Gripping a surface made largely of loops is an awkward chemical problem, especially when charged and polar groups lie among greasy ones. A binder has to cover the nonpolar parts while compensating any polar group it takes out of water. Our target, a pseudouridine synthase RsuA/RluA-like domain-containing protein from Candidatus Magasanikbacteria, offered just such a surface.

The target sequence: METKPQKNPKIYIALNKPVDYSVSTDGEQNLLVSDLIIKENYAGNYNKDLNAKDYFINAPDKDSEGLAILTNDQGASAWFARLYCEYELTIGRPLIRDAKKVLEAGMNIDGEFFPGIKIKREFNKGKRTIITINLKGKETRIRRMFGRLGYNISIIRRTKIGKLKLGTLPVGKWQLAKKEEVV

The starting nanobody: QVQLVESGGGSVQAGGSLRLSCAASGSTSRIAMMGWFRQAPGKEREGVAALILHTRKTYYADSVKGRFTVSLDNAKNTVYLQMNSLKPEDTALYYCAADDRAPKNLLEPENYAYWGQGTQVTVSA

The two are predicted to dock like this:
């Protein structure tokens, strides 16, 4: 570093996270989201080398997949906390009306209130149902709320963070974004 | 479904080298890991080397560390095993395997759903 502070360019990375990758180790994990930011995984027309060590990371949970953000923007924790994210969920049967009402109203689980989840779309195909939801806050409440109502979720995929869509970004690949495309 | 086709096996004298290839085809977009396994006559199948596709991280059995190298040609969905300084005890039928999940132990055969038919490696004294 120079003797005077220099403005570091703020970099924003969109990643399509595979299942089984985590943000940090809990002593058992060998698969880190940050390890995916290698030049071979850049989704552009040419390789791009970028060191994302120590970046802020917000990614789908280990058992989930889809859109993650990595950034050296020191304000990211604060502005991310205000964003809504979209998820596609795959479940084995349609939501019955009473379950949808409970999910949208919110639920008490083990003495904790979980705010409602907005159901944006439901599409039925054979024995599978694809549900698009919008929520703010921790992803872990999705599995807990659906699970309490007897719905096992086979796939959770984050498809949107704020304004930023996952789009056609392939699994395990990353690309650059601008703050204005997210917030 | 995923299909795995091994090639590159053969006979070589001790100290020699061979390079095995495993080409993956079919529904390969969700493959997370690929590995090499071997089975000698009268022995159980054992893990040799494995690779996590998305990070290129590699894992090796202690018996082959420093001698074998696993690598990936991502454009061709092909994994290689470069085997150097071969020993008679490396003689075995070598299998390629793949799975959609990358669990903690990548050298355990039970963690792999897809398997090739195998290619024979014979190392003479």
């Amino acid at each position: 570093m120079e003797t005077k502070p220099q403005k570091n360019p703020k970099i924003y990375i969109a990643l399509n996270k595979p299942v089984d990758y985590s943000v940090s180790t809990d002593g058992e994990q060998n698969l880190l989201v940050s390890d995916l930011i290698i030049k071979e995984n850049y989704a552009g027309n040419y390789n791009k080398d970028l060191n994302a060590k120590d970046y802020f990371i917000n990614a789908p949970d280990k058992d989930s997949e889809g859109l993650a953000i990595l950034t050296n923007d020191q304000g990211a924790s604060a502005w991310f906390a205000r964003l809504y994210c979209e998820y596609e969920l795959t479940i084995g049967r349609p939501l019955i009306r009473d379950a949808k009402k409970v999910l949208e109203a919110g639920m008490n689980i083990d003495g904790e209130f979980f705010p409602g989840i907005k159901i944006k779309r439901e599409f039925n195909k054979g024995k599978r149902t694809i549900i698009t939801i919008n929520l703010k806050g921790k992803e872990t409440r999705i599995r807990r709320m659906f699970g309490r109502l007897g719905y096992n979720i086979s796939i959770i995929r984050r498809t949107k963070i704020g304004k930023l869509k996952l789009g056609t970004l392939p699994v395990g690949k990353w690309q650059l974004a601008k703050k204005e495309e997210v917030v | 479904q995923v299909q795995l086709v091994e090639s590159g096996g053969g006979s070589v004298q001790a100290g020699g080298s061979l390079r095995l290839s495993c080409a993956a085809s079919g529904s390969t977009s969700r493959i997370a890991m690929m590995g090499w396994f071997r089975q000698a006559p009268g022995k159980e199948r054992e893990g040799v080397a494995a690779l996590i596709l998305h990070t290129r991280k590699t894992y090796y059995a202690d018996s082959v560390k420093g001698r074998f190298t696993v690598s990936l040609d991502n454009a061709k969905n092909t994994v290689y095993l470069q085997m150097n300084s071969l020993k008679p005890e490396d003689t075995a039928l070598y299998y390629c395997a793949a799975d959609d999940r990358a669990p903690k132990n990548l050298l355990e055969p039970e963690n792999y759903a897809y398997w090739g038919q195998g290619t024979q490696v014979t190392v003479s004294a």

Every verdict on binding here came from computed structures and their interfaces, and nothing was measured. Residues were numbered sequentially along each chain, without an antibody numbering scheme. We began with a nanobody that the modelling could not place reliably on the target.

## Variant 1: T55D

The first substitution was T55D, and it hurt predicted binding. It put a negative charge in place of a small hydroxyl side chain in the binder's CDR2. Neither version had a dependable pose, so no contact could explain the drop.

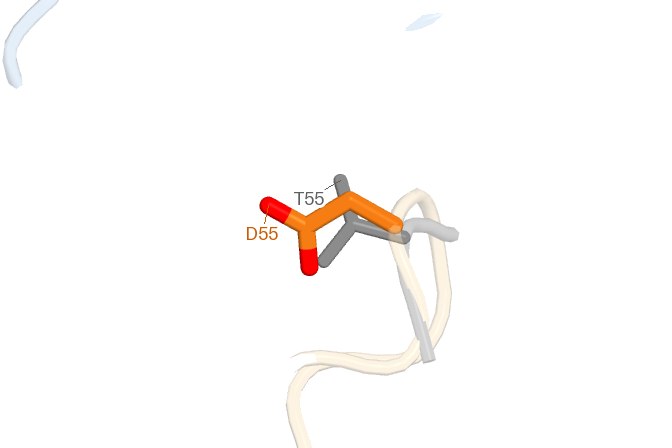
T55D, with the earlier binder overlaid on the new pose and no target residue near enough to draw; close-ups show old side chains in gray, new ones in orange and target residues in blue. Here and below, any dashes link polar atoms that lie close in one sampled model; a bond that most other predictions lack is treated as absent in the text.

## Variant 2: H54E

With H54E, the modelled interaction was undermined. Next door in CDR2, the binder's imidazole ring became a flexible carboxylate, and the nanobody again found no settled position.

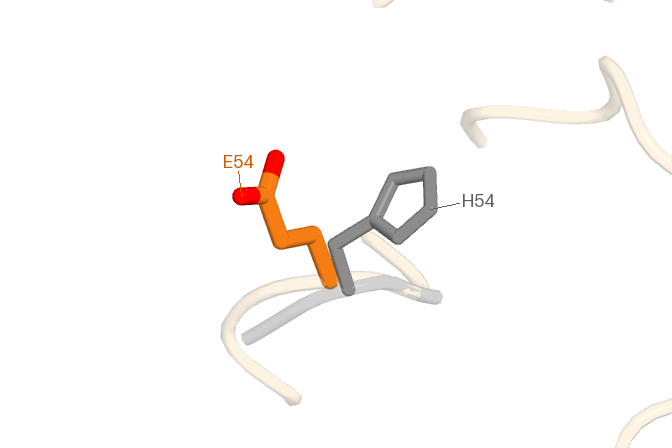
H54E, with the earlier binder overlaid on the new pose and no target residue within drawing range.

## Variant 3: A102Q

The A102Q variant was predicted to bind more weakly than the starting design, still the best design so far. A methyl group in CDR3 grew into an amide capable of hydrogen bonding, but no trustworthy interface emerged.

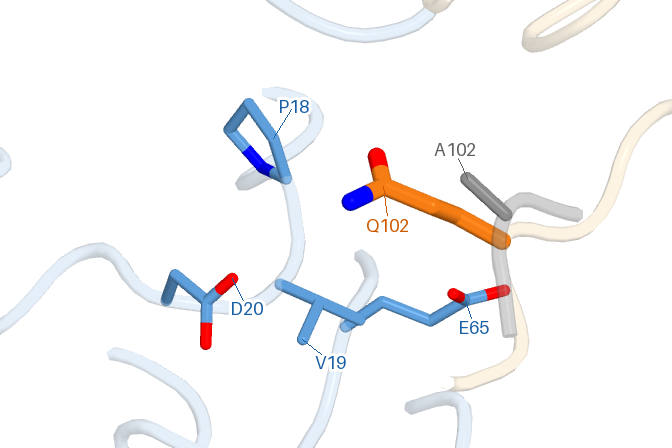
A102Q near the target's Pro18, Val19, Asp20 and Glu65, with the earlier binder overlaid on the new pose.

## Variant 4: I52Y, H54Q, T55R

After I52Y, H54Q and T55R together, computed binding deteriorated. CDR2 received an aromatic ring, an amide and a positive charge at once. With the pose still uncertain, we could not separate their effects.

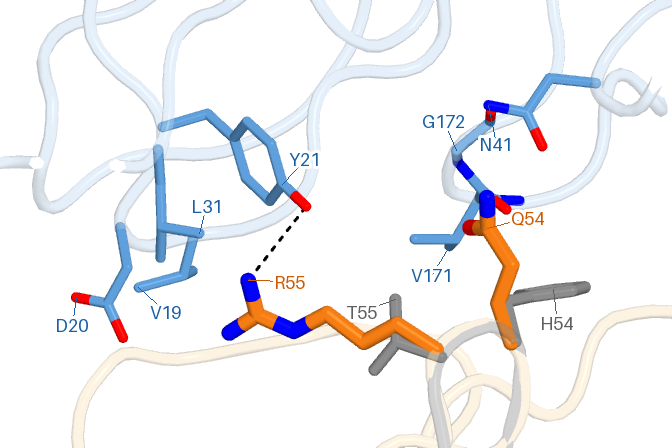
H54Q and T55R near target residues including Asp20, Tyr21, Leu31 and Asn41, with the earlier binder overlaid on the new pose.

## Variant 5: H54F, T55Q, A102F

Combining H54F, T55Q and A102F reduced predicted affinity. CDR2 and CDR3 each gained a phenyl ring, and CDR2 an amide as well. Such rings can bury plenty of nonpolar surface, but this variant had no reliable docking arrangement.

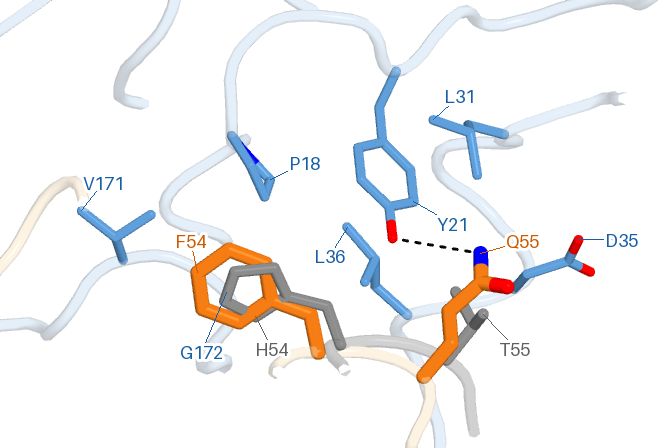
H54F and T55Q with target residues including Pro18, Tyr21, Asp35 and Leu36.

## Variant 6: R30Y, I52L, R101A

The set R30Y, I52L and R101A underperformed the best design so far in the calculations. It removed positive charges from CDR1 and CDR3 and reshaped a hydrophobic side chain in CDR2. The placement remained doubtful, leaving the cause open.

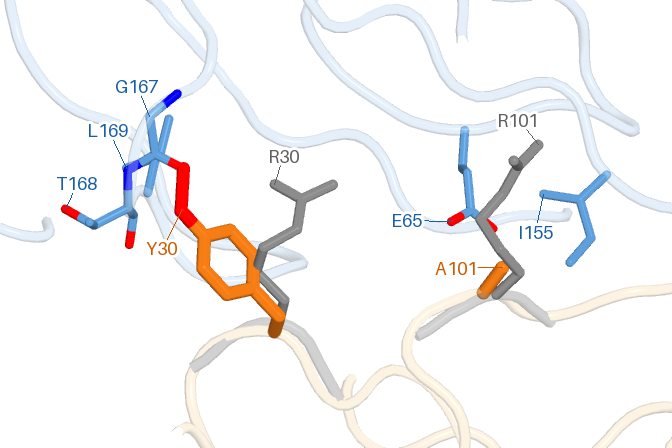
R30Y and R101A with the target's Glu65, Ile155, Gly167, Thr168 and Leu169, the earlier binder overlaid on the new pose.

## Variant 7: R56K

Next came R56K, which hurt modelled binding. This CDR2 substitution kept the charge while trading a flat guanidinium group for a compact amine. There were no dependable contacts to compare.

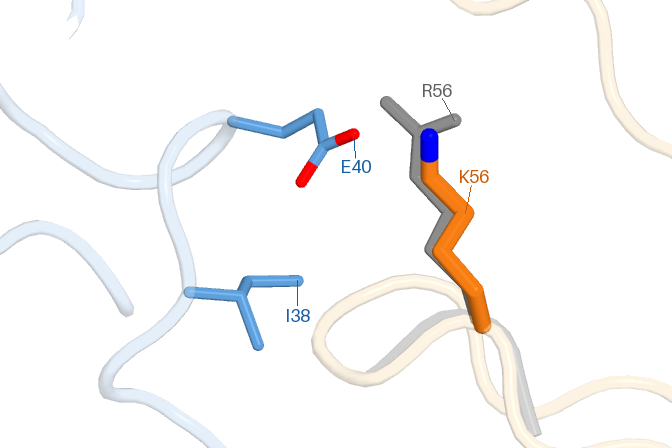
R56K beside the target's Ile38 and Glu40.

## Variant 8: R30K

With R30K, the predicted interaction was weakened. The same conservative exchange, now in CDR1, likewise left the nanobody without a convincing pose.

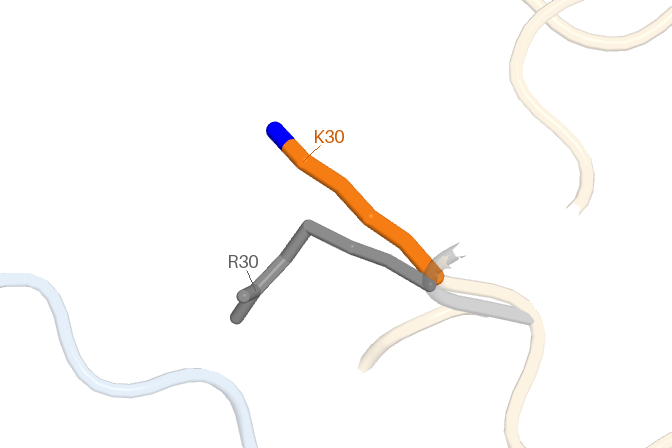
R30K, with the earlier binder overlaid on the new pose and no target residue close enough to show.

## Variant 9: T55Y, A102K, K104N

The variant carrying T55Y, A102K and K104N was expected to bind more weakly than the best design so far. It added a ring to CDR2 and moved a positive charge along CDR3. No clear binding mode appeared, and we still held the starting sequence.

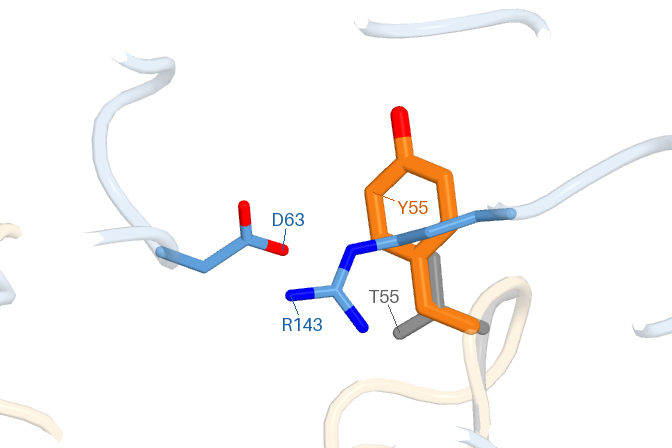
T55Y near the target's Asp63 and Arg143, with the earlier binder overlaid on the new pose.

## Variant 10: H54Q

After H54Q alone, predicted binding improved, and this became the best design so far. Now there was a pose we could read. The binder's Gln54 lay against the target's Tyr21 and hydrogen-bonded to it, and also made a backbone hydrogen bond with the target's Asn41.

A flexible, neutral amide can both donate and accept hydrogen bonds, which may explain why it suited this spot better than histidine or the similarly shaped, charged glutamate. Variant 4 had contained the same substitution, so its companions there had apparently cancelled the benefit.

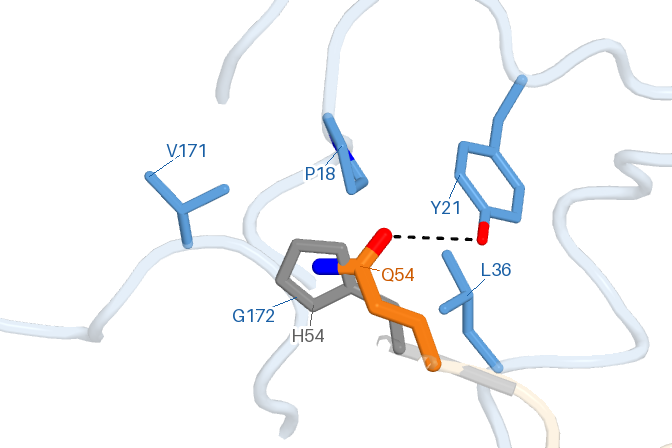
H54Q with the target's Pro18, Tyr21, Leu36, Val171 and Gly172.

## Variant 11: I52D

Adding I52D sharply reduced predicted affinity. The binder's Ile52, in CDR2, had rested against the target's Asn30 and Leu31, and with aspartate there the pose was no longer credible. In this arrangement, a carboxylate was probably a poor replacement for a hydrocarbon next to leucine. We kept the design with H54Q alone.

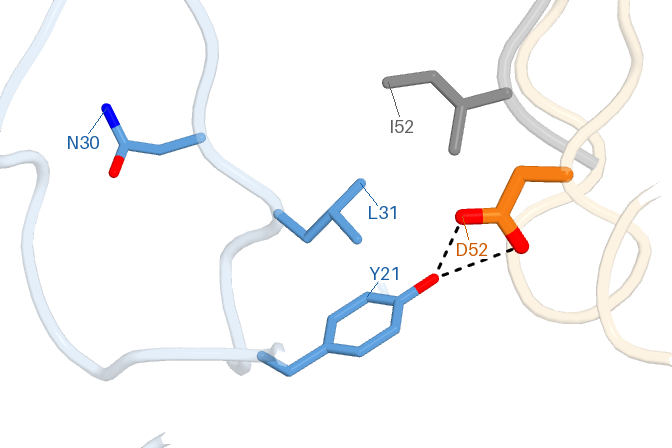
I52D beside the target's Tyr21, Asn30 and Leu31.

## Variant 12: M33I, I52D, Q54Y

The combination of M33I, I52D and Q54Y far outperformed the best design so far in the modelling, and all three were carried forward. The pose shifted. Where the binder's Gln54 had packed only against the target's Tyr21, Tyr54 nestled among the target's Pro18, Tyr21, Leu36, Val171 and Gly172. It gave up the hydrogen bond to Tyr21 but kept the backbone bond with Asn41.

The binder's Asp52 now hydrogen-bonded to that same target tyrosine, replacing the packing that Ile52 had provided. Position 33, in CDR1, made no persistent target contact before or after.

Elsewhere, the binder's Arg30 gained a salt bridge to the target's Glu65, and its Arg101 both packed against and paired with the target's Asp20. The binder's Pro103 and Lys104 lost their backbone hydrogen bonds to the target's Asn30.

Notice that I52D had just been very costly on its own. Plausibly, the ring filled a largely nonpolar pocket while the shifted pose gave the aspartate a partner. Since three substitutions arrived together, however, none could claim the gain alone.

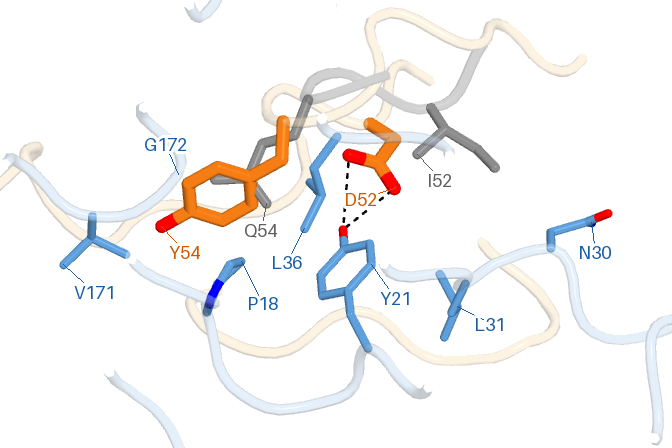
Q54Y and I52D with the target's Pro18, Tyr21, Asn30, Leu31, Leu36, Val171 and Gly172.

## Variant 13: Y54I

We then came to Y54I, which badly hurt predicted binding. The binder lost the ring that had spanned the pocket from the target's Pro18 to Gly172, and its pose became unreliable. Hydrophobicity alone seemed insufficient: isoleucine is shorter, branched and without a hydroxyl, and probably could not fill the space as tyrosine had.

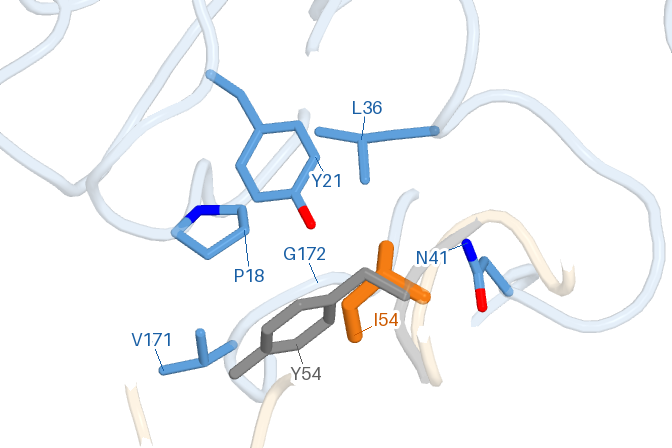
Y54I with the target's Pro18, Tyr21, Leu36, Asn41, Val171 and Gly172, the variant overlaid on the earlier design's pose.

## Variant 14: Y54N, T55I, Y59Q

With Y54N, T55I and Y59Q, all in CDR2, the computed interaction was severely undermined. No dependable pose remained. The binder's Thr55 had leaned on the target's Asp35, while its Tyr59 had made no lasting contact. Shrinking Tyr54 to a small amide was the natural suspect, given the previous variant, though the other substitutions may have contributed.

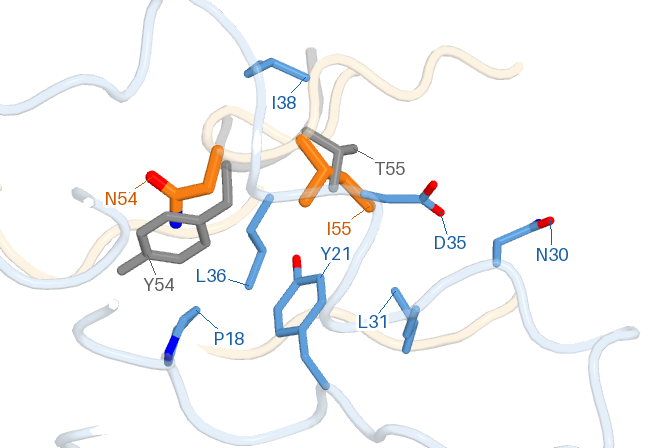
Y54N and T55I with target residues including Tyr21, Asp35, Leu36 and Ile38, the variant overlaid on the earlier design's pose.

## Variant 15: D52V

The D52V variant was predicted to bind more weakly than the best design so far. The binder's Asp52 had hydrogen-bonded to the target's Tyr21, whereas valine only grazed Tyr21 and Leu31.

Neighbouring contacts rearranged too. The binder's Thr55 picked up the target's Tyr21 and Leu36, and its Arg101 picked up Val19. Meanwhile, the binder's Arg56 left the target's Ile38 and Glu40, and its Ala102 came away from Tyr21. With Tyr54 present, the aspartate's hydrogen bond apparently helped hold the loops in register, so we retained it.

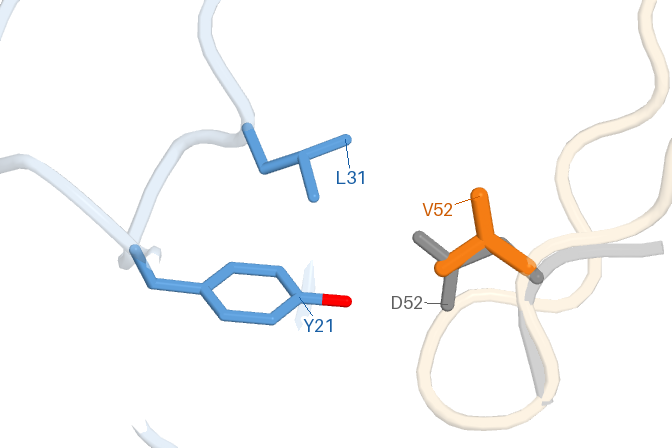
D52V beside the target's Tyr21 and Leu31.

## Variant 16: R101N

After R101N, modelled binding deteriorated greatly. The binder's Arg101 had lain along the target's Asp20 and formed a salt bridge with it, while asparagine scarcely reached that residue. Because this was a single substitution, it gave good grounds to infer that CDR3 needed length and positive charge here.

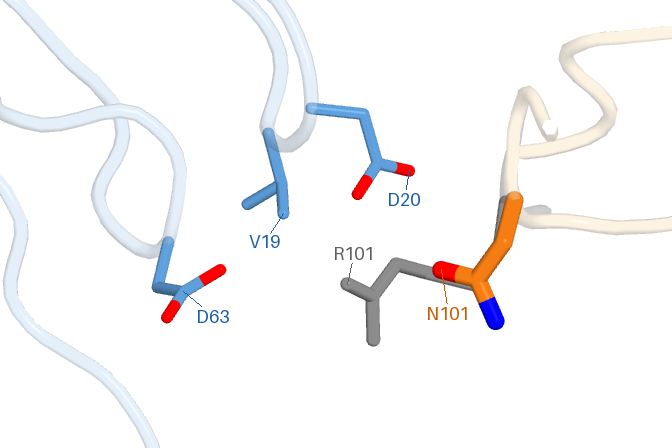
R101N near the target's Val19, Asp20 and Asp63.

## Variant 17: D52I, Y54L, T55P

Together, D52I, Y54L and T55P caused a large reduction in predicted affinity. They replaced the binder residues that had bonded to the target's Tyr21, filled the pocket and touched Asp35, and the pose could no longer be trusted. Proline may also have constrained the CDR2 backbone, but the three effects could not be disentangled.

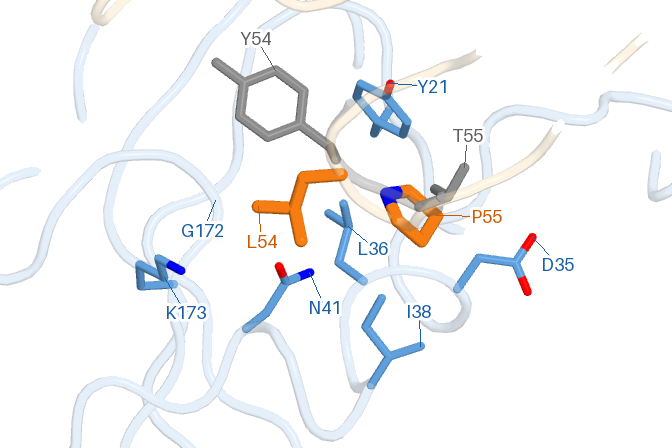
Y54L and T55P with target residues including Tyr21, Asp35, Leu36 and Asn41, the variant overlaid on the earlier design's pose.

## Variant 18: D100R

The D100R variant outperformed the best design so far in the predictions, and the substitution was kept. Neither residue at this CDR3 position held a steady contact with the target, so the contacts did not explain the gain. Reversing the charge may have suited the acidic site at a distance, or changed how the loop sat.

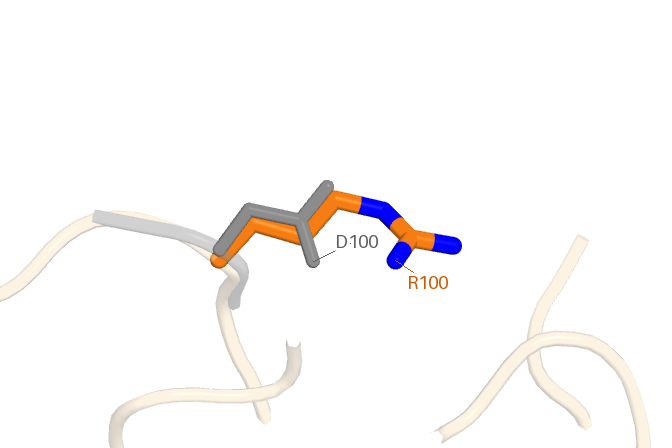
D100R, with no target residue near enough to be drawn.

That left us with the overall best design, which differed from the start by M33I, I52D, H54Y and D100R. It had a confidently modelled interface and was predicted to bind far better than the original.

The final sequence: QVQLVESGGGSVQAGGSLRLSCAASGSTSRIAIMGWFRQAPGKEREGVAALDLYTRKTYYADSVKGRFTVSLDNAKNTVYLQMNSLKPEDTALYYCAADRRAPKNLLEPENYAYWGQGTQVTVSA

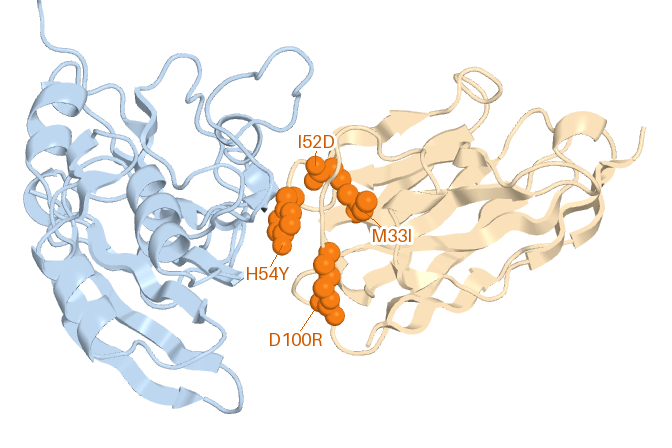
The whole final complex, with the target in pale blue, the binder in pale orange and the side chains that differ from the start as orange spheres.

So what did this target want? The predictions favored tyrosine at binder position 54, in the pocket formed by the target's Pro18, Tyr21, Leu36, Val171 and Gly172. Alongside it they favored a hydrogen-bond acceptor, Asp52, facing the target's Tyr21. These belonged to a package with Ile33: aspartate without the other two fared poorly, and a phenylalanine at 54, tried in a different combination, gave no reliable pose.

Around that core, the models favored long, positive side chains opposite the target's carboxylates. The binder's Arg101 paired with Asp20, its Arg30 with Glu65 and its Lys57 with Asp35, though only the first pairing was tested in the established interface. The binder's Thr55 also touched the target's Asp35, and its Arg56 lay across Ile38 and Glu40. Its small Ala102 packed against the target's Tyr21 and made a backbone hydrogen bond with Asp20. Arginine was preferred over aspartate at binder position 100, for reasons that remained uncertain.

The predictions argued against smaller aliphatic or polar replacements for the binder's Tyr54, against a hydrocarbon at 52 once that tyrosine was in place, and against a short, neutral side chain at 101.